# Reading a nanobody interface with a RelE/ParE family toxin

The target, a type II toxin-antitoxin system RelE/ParE family toxin from Pseudomonadota: MGTKPEVTRRLLVSESAEEDLRSISRYIATESDRATADAIRTGIISHCRRLADLPGTLGTERAELSPGLRSTPHKNYVMYFRYSGDRVEIVNVLDAHRDVAAHFSPQDDNG

The starting binder, a nanobody: QVQLQESGGGLVQPGGSLRLSCAASGTNVDEFTMGWYRQAPGKERELVASISSRGRIKYAESVEGRFTISRDNVKNTLYLQMNSLKPEDTAMYYCRDIFYGSWGQGTQVTVSS

Structure prediction before any mutation:
Amino acid sequence: MGTKPEVTRRLLVSESAEEDLRSISRYIATESDRATADAIRTGIISHCRRLADLPGTLGTERAELSPGLRSTPHKNYVMYFRYSGDRVEIVNVLDAHRDVAAHFSPQDDNG
Amino acid sequence: QVQLQESGGGLVQPGGSLRLSCAASGTNVDEFTMGWYRQAPGKERELVASISSRGRIKYAESVEGRFTISRDNVKNTLYLQMNSLKPEDTAMYYCRDIFYGSWGQGTQVTVSS
Repeated sequence: MGTKPEVTRRLLVSESAEEDLRSISRYIATESDRATADAIRTGIISHCRRLADLPGTLGTERAELSPGLRSTPHKNYVMYFRYSGDRVEIVNVLDAHRDVAAHFSPQDDNG
Repeated sequence: QVQLQESGGGLVQPGGSLRLSCAASGTNVDEFTMGWYRQAPGKERELVASISSRGRIKYAESVEGRFTISRDNVKNTLYLQMNSLKPEDTAMYYCRDIFYGSWGQGTQVTVSS
């Protein structure tokens, strides 16, 4: 297609998701090195940007965790996100083995 | 690639005003938390103001009430309005995508009588 449809969404990364990514980056830099941490961070954000760029509604509904929440895996992590008009909000990025039910308690809105 | 270019610095008398701009490319100013940092000679860089993707704003205590952070998503530009400038505000000012850690080249603000 020579012209990209203007249905792509803008990416919005929440403060909670930024903190998750900083924690992941610090952990990897300590356990390996900064270059590996940077590469993993870049890969996660690249995947987040694809969520905003691709049409339709992606990922798995996770309304049982929080209203409107969706998830999609990326390597050892799961990205939690919401669609909001012309935006995709990245809510959290958590280790795939994390107990997410406790993380998304009813009073734990990322915003 | 992310590129940030600061402008608007200069020499100003105490009590004066300046408006700093940070033109961004390779990223959008509303996708991540963006911030203004400053570094005075012999000191570490410190956060001056930040604005989250959703618009939540934070200021360093030393500048609150005097500085205003804002952004223009159409021009893809971050701003810092600095009023009531004091000599202790003298520093190199940088904008930053707080998450990527990308820095601009900086713009010098000098406040002297």

The site spans target strands, carrying Arg10 through Val13 and Glu89, and helices, where Glu15, Glu18, Arg41 and Arg49 accompany the hydrophobic Leu21 and Ile45. All three nanobody CDR loops reach it, and their numbering here is simply sequential. Every structure and outcome comes from computation, not from measured binding. Each round modifies the baseline, the best design so far.

## Round 1: F32I and T33N

Is binding impaired by F32I and T33N in CDR1? Yes, severely, the prediction says. In the baseline, Phe32 rests against target Val13 and Ile45, while Thr33 hydrogen-bonds to target Glu18 through both backbone and side chain. The variant finds no reliable placement, and neither substitution can be blamed individually.

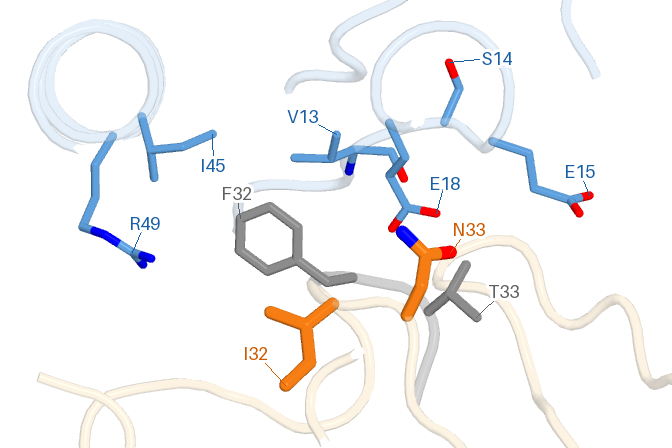
F32I and T33N overlaid on the baseline pose near target Val13, Glu18 and Ile45, with old side chains gray, new ones orange and target residues blue. Only one of the repeated predictions is pictured each time, with dashes for its possible hydrogen bonds; the text follows the consensus of the predictions, so the two can differ.

## Round 2: F32V

Could F32V give the binder a tighter hold? No, the predicted hold stays similar, and the baseline stands. The smaller valine keeps target Val13 but loses Ile45, while binder Phe99 gains contact with target Glu18. An aromatic ring seems dispensable here.

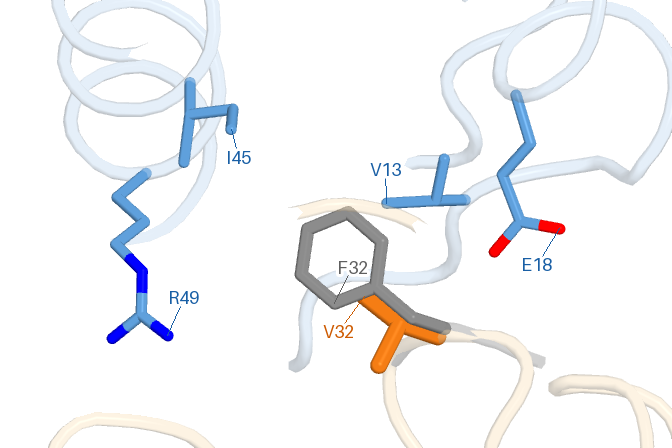
F32V beside target Val13 and Ile45.

## Round 3: F32N and T33A

Do F32N and T33A undermine what the baseline does well? Yes, predicted binding falls sharply, with no dependable pose. Asparagine brings a polar amide to target Val13 and Ile45, and alanine lacks the hydroxyl that bonds to target Glu18. Either could be costly.

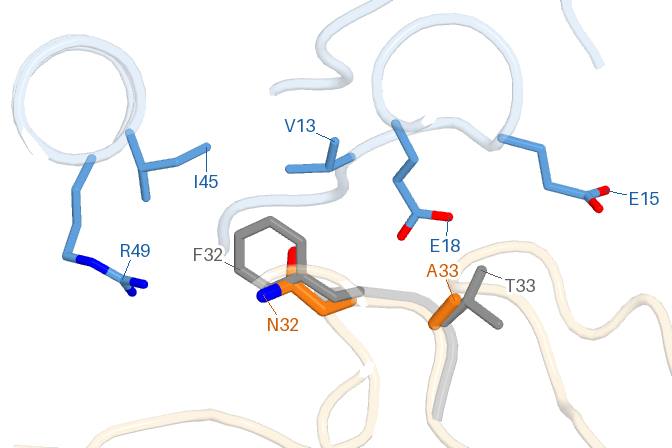
F32N and T33A overlaid on the baseline pose near target Val13, Glu18 and Ile45.

## Round 4: E31G and S52P

Does binding suffer with E31G in CDR1 and S52P in CDR2? Yes, it is predicted to suffer greatly. Baseline Glu31 lies against target Leu11, pairs backbones with Val13 and forms a salt bridge with Arg49. Binder Ser52 meets target Glu15. Glycine removes a charge and proline constrains the backbone, but without a trustworthy pose their effects remain speculative.

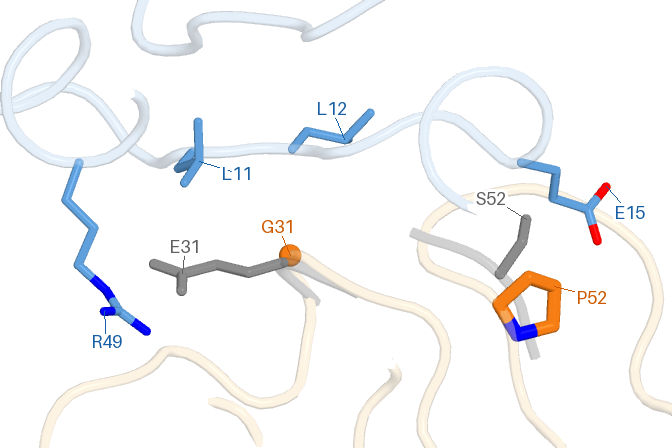
E31G and S52P near target Leu11, Glu15 and Arg49.

## Round 5: E31Y

Could E31Y alone tighten the hold? No, the modelled hold is far looser, and the binder's placement becomes uncertain. Neutral tyrosine cannot replace glutamate's salt bridge to target Arg49, which suggests that this charge pair matters.

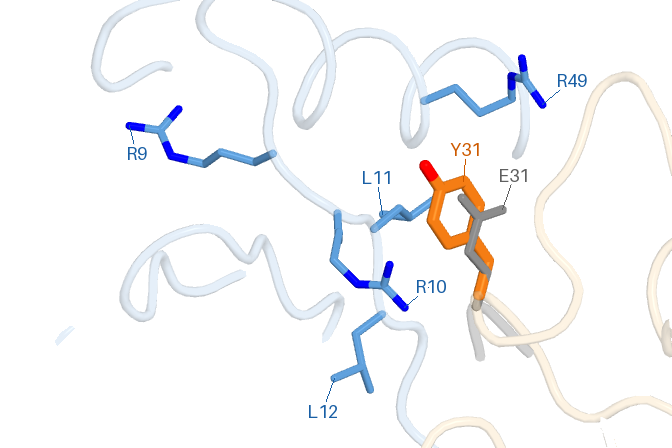
E31Y near target Leu11 and Arg49.

## Round 6: S53R

Does S53R in CDR2 erode the baseline's strengths? Yes, expected binding drops steeply. Ser53 nestles against target Leu12 and hydrogen-bonds to the backbone of Val13. No convincing pose emerges with arginine, plausibly because it is too large to sit so near the strand.

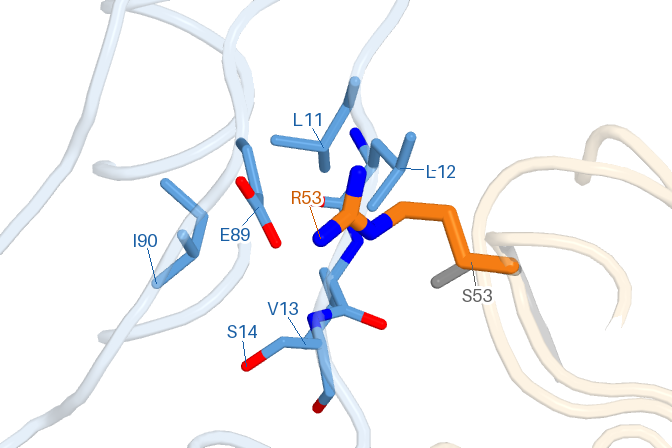
S53R overlaid on the baseline pose near target Leu12, Val13 and Glu89.

## Round 7: N28I and F32V

Is binding impaired by N28I and F32V in CDR1? Yes, heavily, in the model. Asn28 only grazes target Arg10, and isoleucine makes no lasting contact. Val32 again keeps target Val13 and loses Ile45. Binder Lys58 gains a salt bridge to target Glu15, and binder Ile98 and Phe99 meet Glu18. Since F32V alone is neutral, suspicion falls on N28I, though the contacts do not explain the loss.

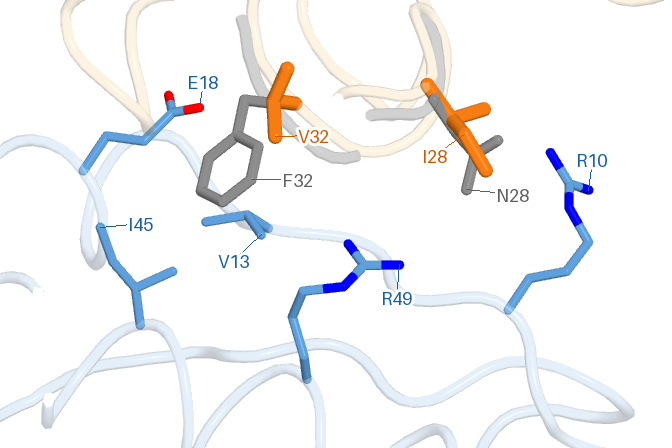
N28I and F32V near target Arg10, Val13 and Ile45.

## Round 8: E31Y and F99L

Could E31Y with F99L in CDR3 secure a firmer grip? No, the predicted grip is looser. Tyr31 retains target Leu11 and the backbone bond to Val13, but forfeits the Arg49 salt bridge. Where Phe99 touches target Leu21, Arg41 and Ile45, leucine reaches Glu18 and Leu21. The pair fares less badly than E31Y alone, for reasons the contacts leave unclear.

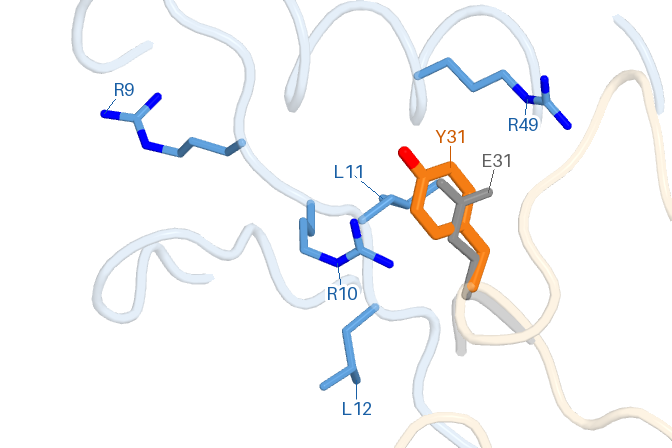
E31Y beside target Leu11 and Arg49.

## Round 9: F99Y

Does F99Y undermine the baseline? Yes, predicted binding is much weaker. Tyrosine keeps target Leu21 and bonds to Arg41 through its own backbone, but gives up phenylalanine's packing against Arg41 and Ile45. The added hydroxyl may fit poorly in these largely nonpolar surroundings.

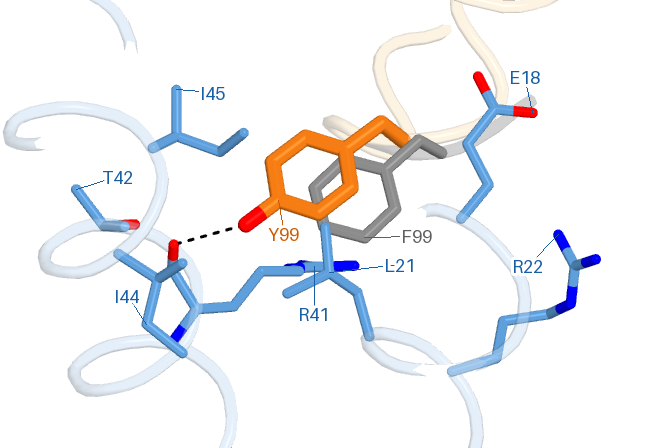
F99Y among target Leu21, Arg41 and Ile45.

## Round 10: F32V and S53G

Is binding harmed by F32V and S53G? Not at all; it is predicted to be enhanced, and this variant becomes the baseline. Val32 keeps only target Val13. Gly53 surrenders serine's hydrogen bond to that residue and merely brushes target Leu12 and Arg87. Meanwhile, binder Asp30's backbone bonds to target Arg87, and binder Phe99 meets target Glu18. Given that F32V alone is neutral, glycine appears to make the difference, perhaps by letting the loops settle more comfortably.

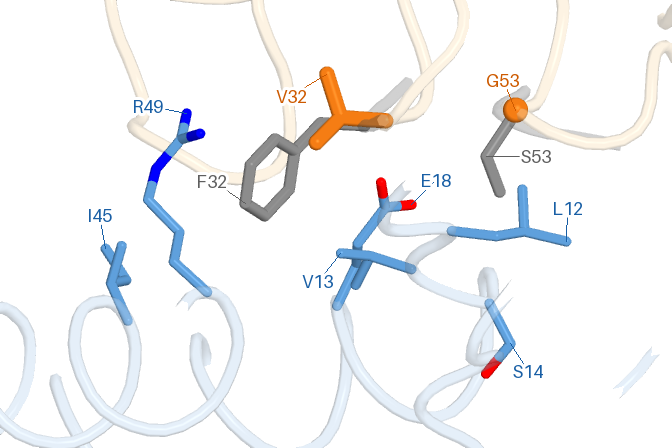
F32V and S53G near target Leu12, Val13 and Ile45.

## Round 11: G26S and F99D

Could G26S in CDR1 and F99D strengthen the hold? No, the computed hold is far weaker, with no credible pose. Gly26 has no consistent target contact, whereas Phe99 now touches target Val13, Glu18, Leu21 and Ile45. A carboxylate among hydrophobic groups and beside a glutamate is the likelier problem, although G26S is not separately tested.

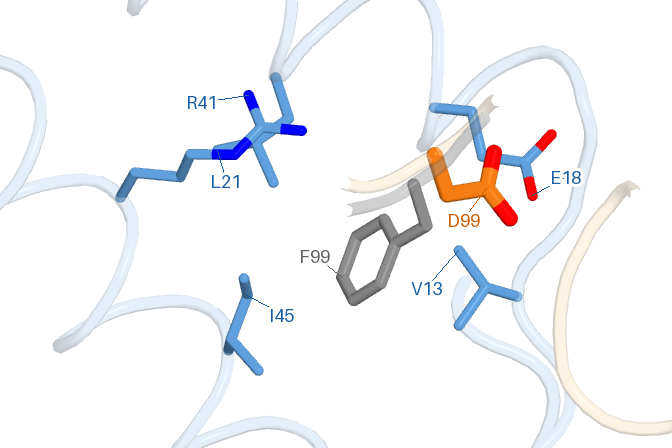
F99D overlaid on the baseline pose near target Val13, Glu18, Leu21 and Ile45.

## Round 12: I98E

Does I98E in CDR3 undercut what the baseline does well? No, it builds on it, improving predicted binding, and is carried forward. Isoleucine only skims target Glu18 and Arg41. Glutamate lies against Glu18, forms a salt bridge with target Arg22 and bonds to Arg41 through its backbone. The new charge pair probably helps.

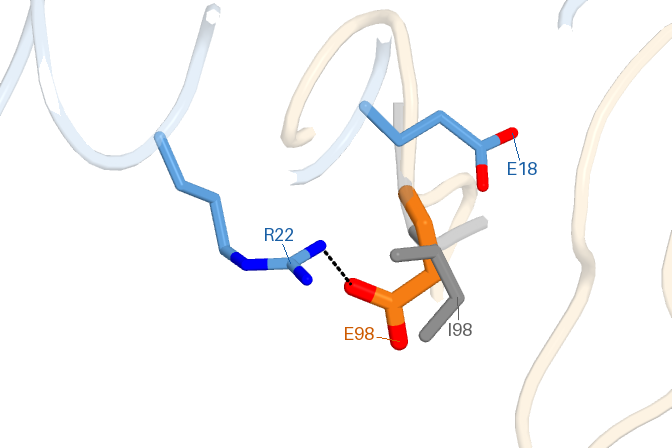
I98E beside target Glu18 and Arg22.

## Round 13: T33I and S52I

Is binding impaired by T33I and S52I? Yes, drastically, by prediction, and no reliable pose remains. Thr33 bonds to target Glu18 and Ser52 touches target Glu15. Trading both small hydroxyl-bearing side chains for bulkier hydrocarbons plausibly leaves those carboxylates poorly accommodated.

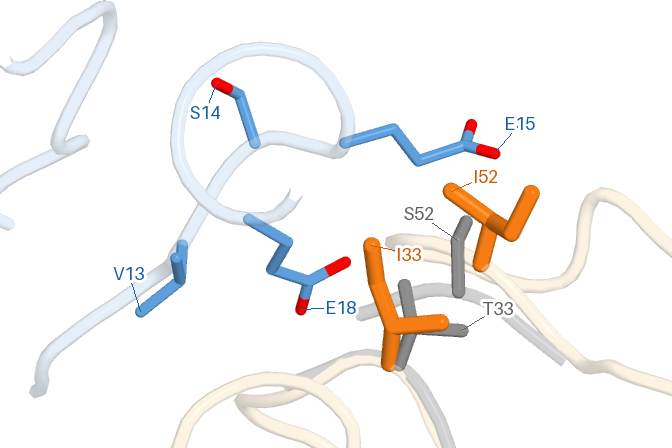
T33I and S52I overlaid on the baseline pose near target Glu15 and Glu18.

## Round 14: T33R and R56K

Could T33R with R56K in CDR2 grip the target more tightly? No, the expected grip is far looser, and placement is uncertain. Arginine might complement target Glu18, but it is much longer than the threonine bonded there. Lysine keeps the charge with which Arg56 pairs with target Glu15, yet changes the geometry. Complementary charge alone does not seem sufficient.

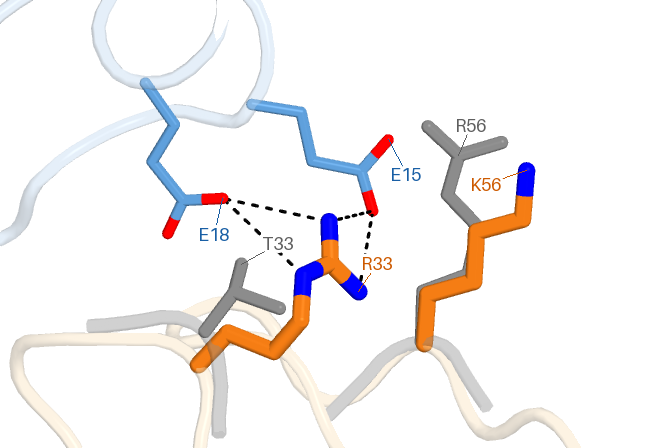
T33R and R56K near target Glu15 and Glu18.

## Round 15: N28I and D30S

Do N28I and D30S in CDR1 undermine the baseline? Yes, modelled binding weakens. Neither residue at binder position 28 holds a persistent contact. Asp30 forms salt bridges with target Arg10 and Arg87, while serine just grazes target Leu12. Losing that charge is a reasonable explanation, but N28I may contribute.

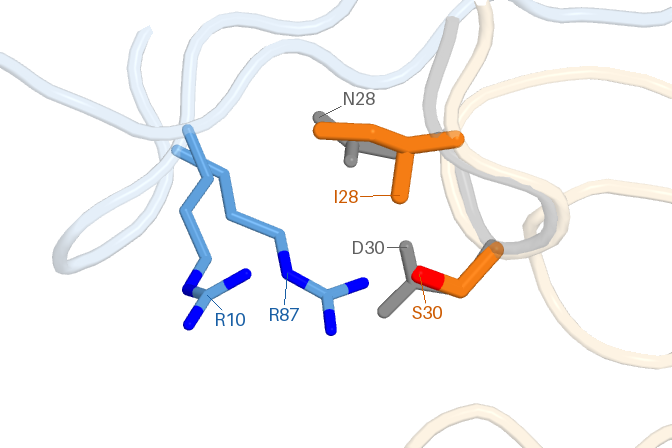
N28I and D30S near target Arg10 and Arg87.

## Round 16: Y100T

Is binding compromised by Y100T in CDR3? No, it is predicted to be roughly preserved, and the baseline keeps tyrosine. Both residues touch target Ile45. Threonine loses tyrosine's hydrogen bond to target Arg49 but bonds to Arg41 through its backbone, apparently an even trade.

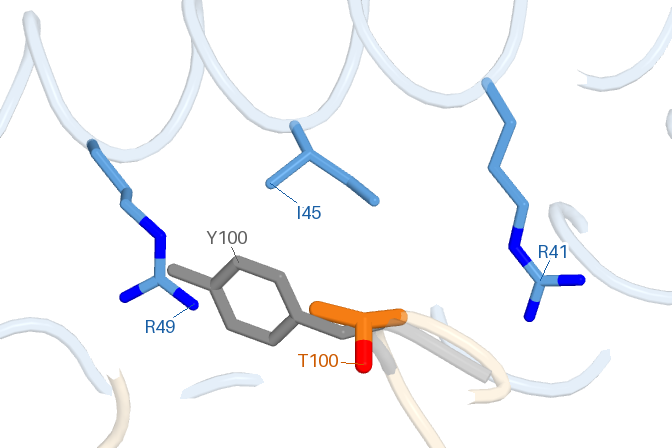
Y100T near target Arg41, Ile45 and Arg49.

## Round 17: E98F and F99W

Could E98F and F99W give a tighter hold? Yes, the predicted hold is tighter, and both enter the baseline. Phe98 abandons glutamate's salt bridge to target Arg22 and its backbone bond to Arg41, only brushing Glu18 and Arg41. Trp99 retains phenylalanine's contacts with target Val13, Glu18, Leu21, Ile45 and Cys48 and its backbone bond to Arg41, and adds Ala17. The larger ring may fill this hollow better, but the gain belongs to the pair.

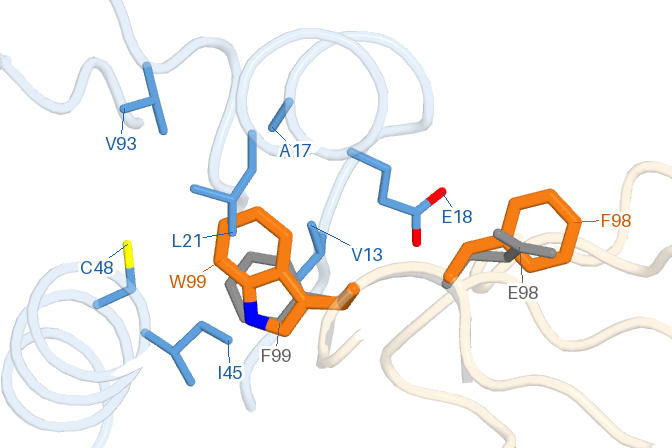
E98F and F99W near target Val13, Ala17, Glu18, Leu21, Ile45 and Cys48.

## Round 18: N28I and S52R

Do N28I and S52R undermine the baseline's fit? Yes, predicted binding falls a long way, leaving no dependable pose. Asn28 lightly touches target Arg49, and Ser52 sits against target Glu15. Arginine may crowd that spot despite its suitable charge, though N28I is again a suspect.

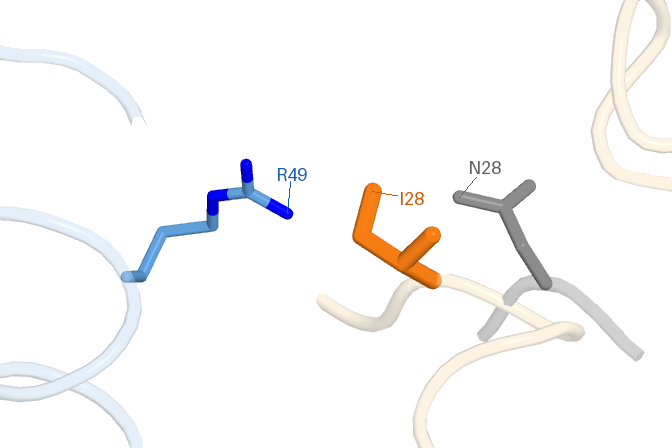
N28I near target Arg49.

## What this target asks of a binder

The best design is that of round 17, carrying F32V, S53G, E98F and F99W. Its interface is modelled confidently, and it is predicted to bind far better than the starting nanobody.

Its sequence: QVQLQESGGGLVQPGGSLRLSCAASGTNVDEVTMGWYRQAPGKERELVASISGRGRIKYAESVEGRFTISRDNVKNTLYLQMNSLKPEDTAMYYCRDFWYGSWGQGTQVTVSS

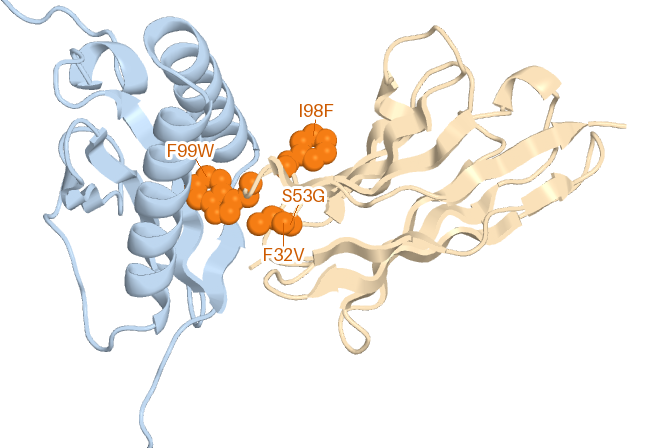
The final complex, with the target pale blue, the binder pale orange and side chains that differ from the start as orange spheres.

The predictions favor a large, mostly nonpolar aromatic at binder position 99, among target Val13, Ala17, Leu21, Ile45 and Cys48. Tryptophan, tested alongside Phe98, does best, while variants with tyrosine, leucine or aspartate lose ground. Valine suffices at binder position 32, glycine suits 53, and 100 accepts tyrosine or threonine.

Around this core, the favored designs keep their polar pairings. Binder Asp30 and Glu31 meet target Arg10 and Arg49, and Glu31 also pairs backbones with target Val13. Binder Arg54 meets target Glu89, binder Arg56 and Lys58 meet target Glu15, and binder Thr33 hydrogen-bonds to target Glu18.

The predictions argue against bulk at binder position 53 and against removing the acids at 30 and 31. Every variant that replaces Asn28, Thr33 or Ser52 also fares worse, always alongside another substitution, so keeping those small polar residues is the cautious choice.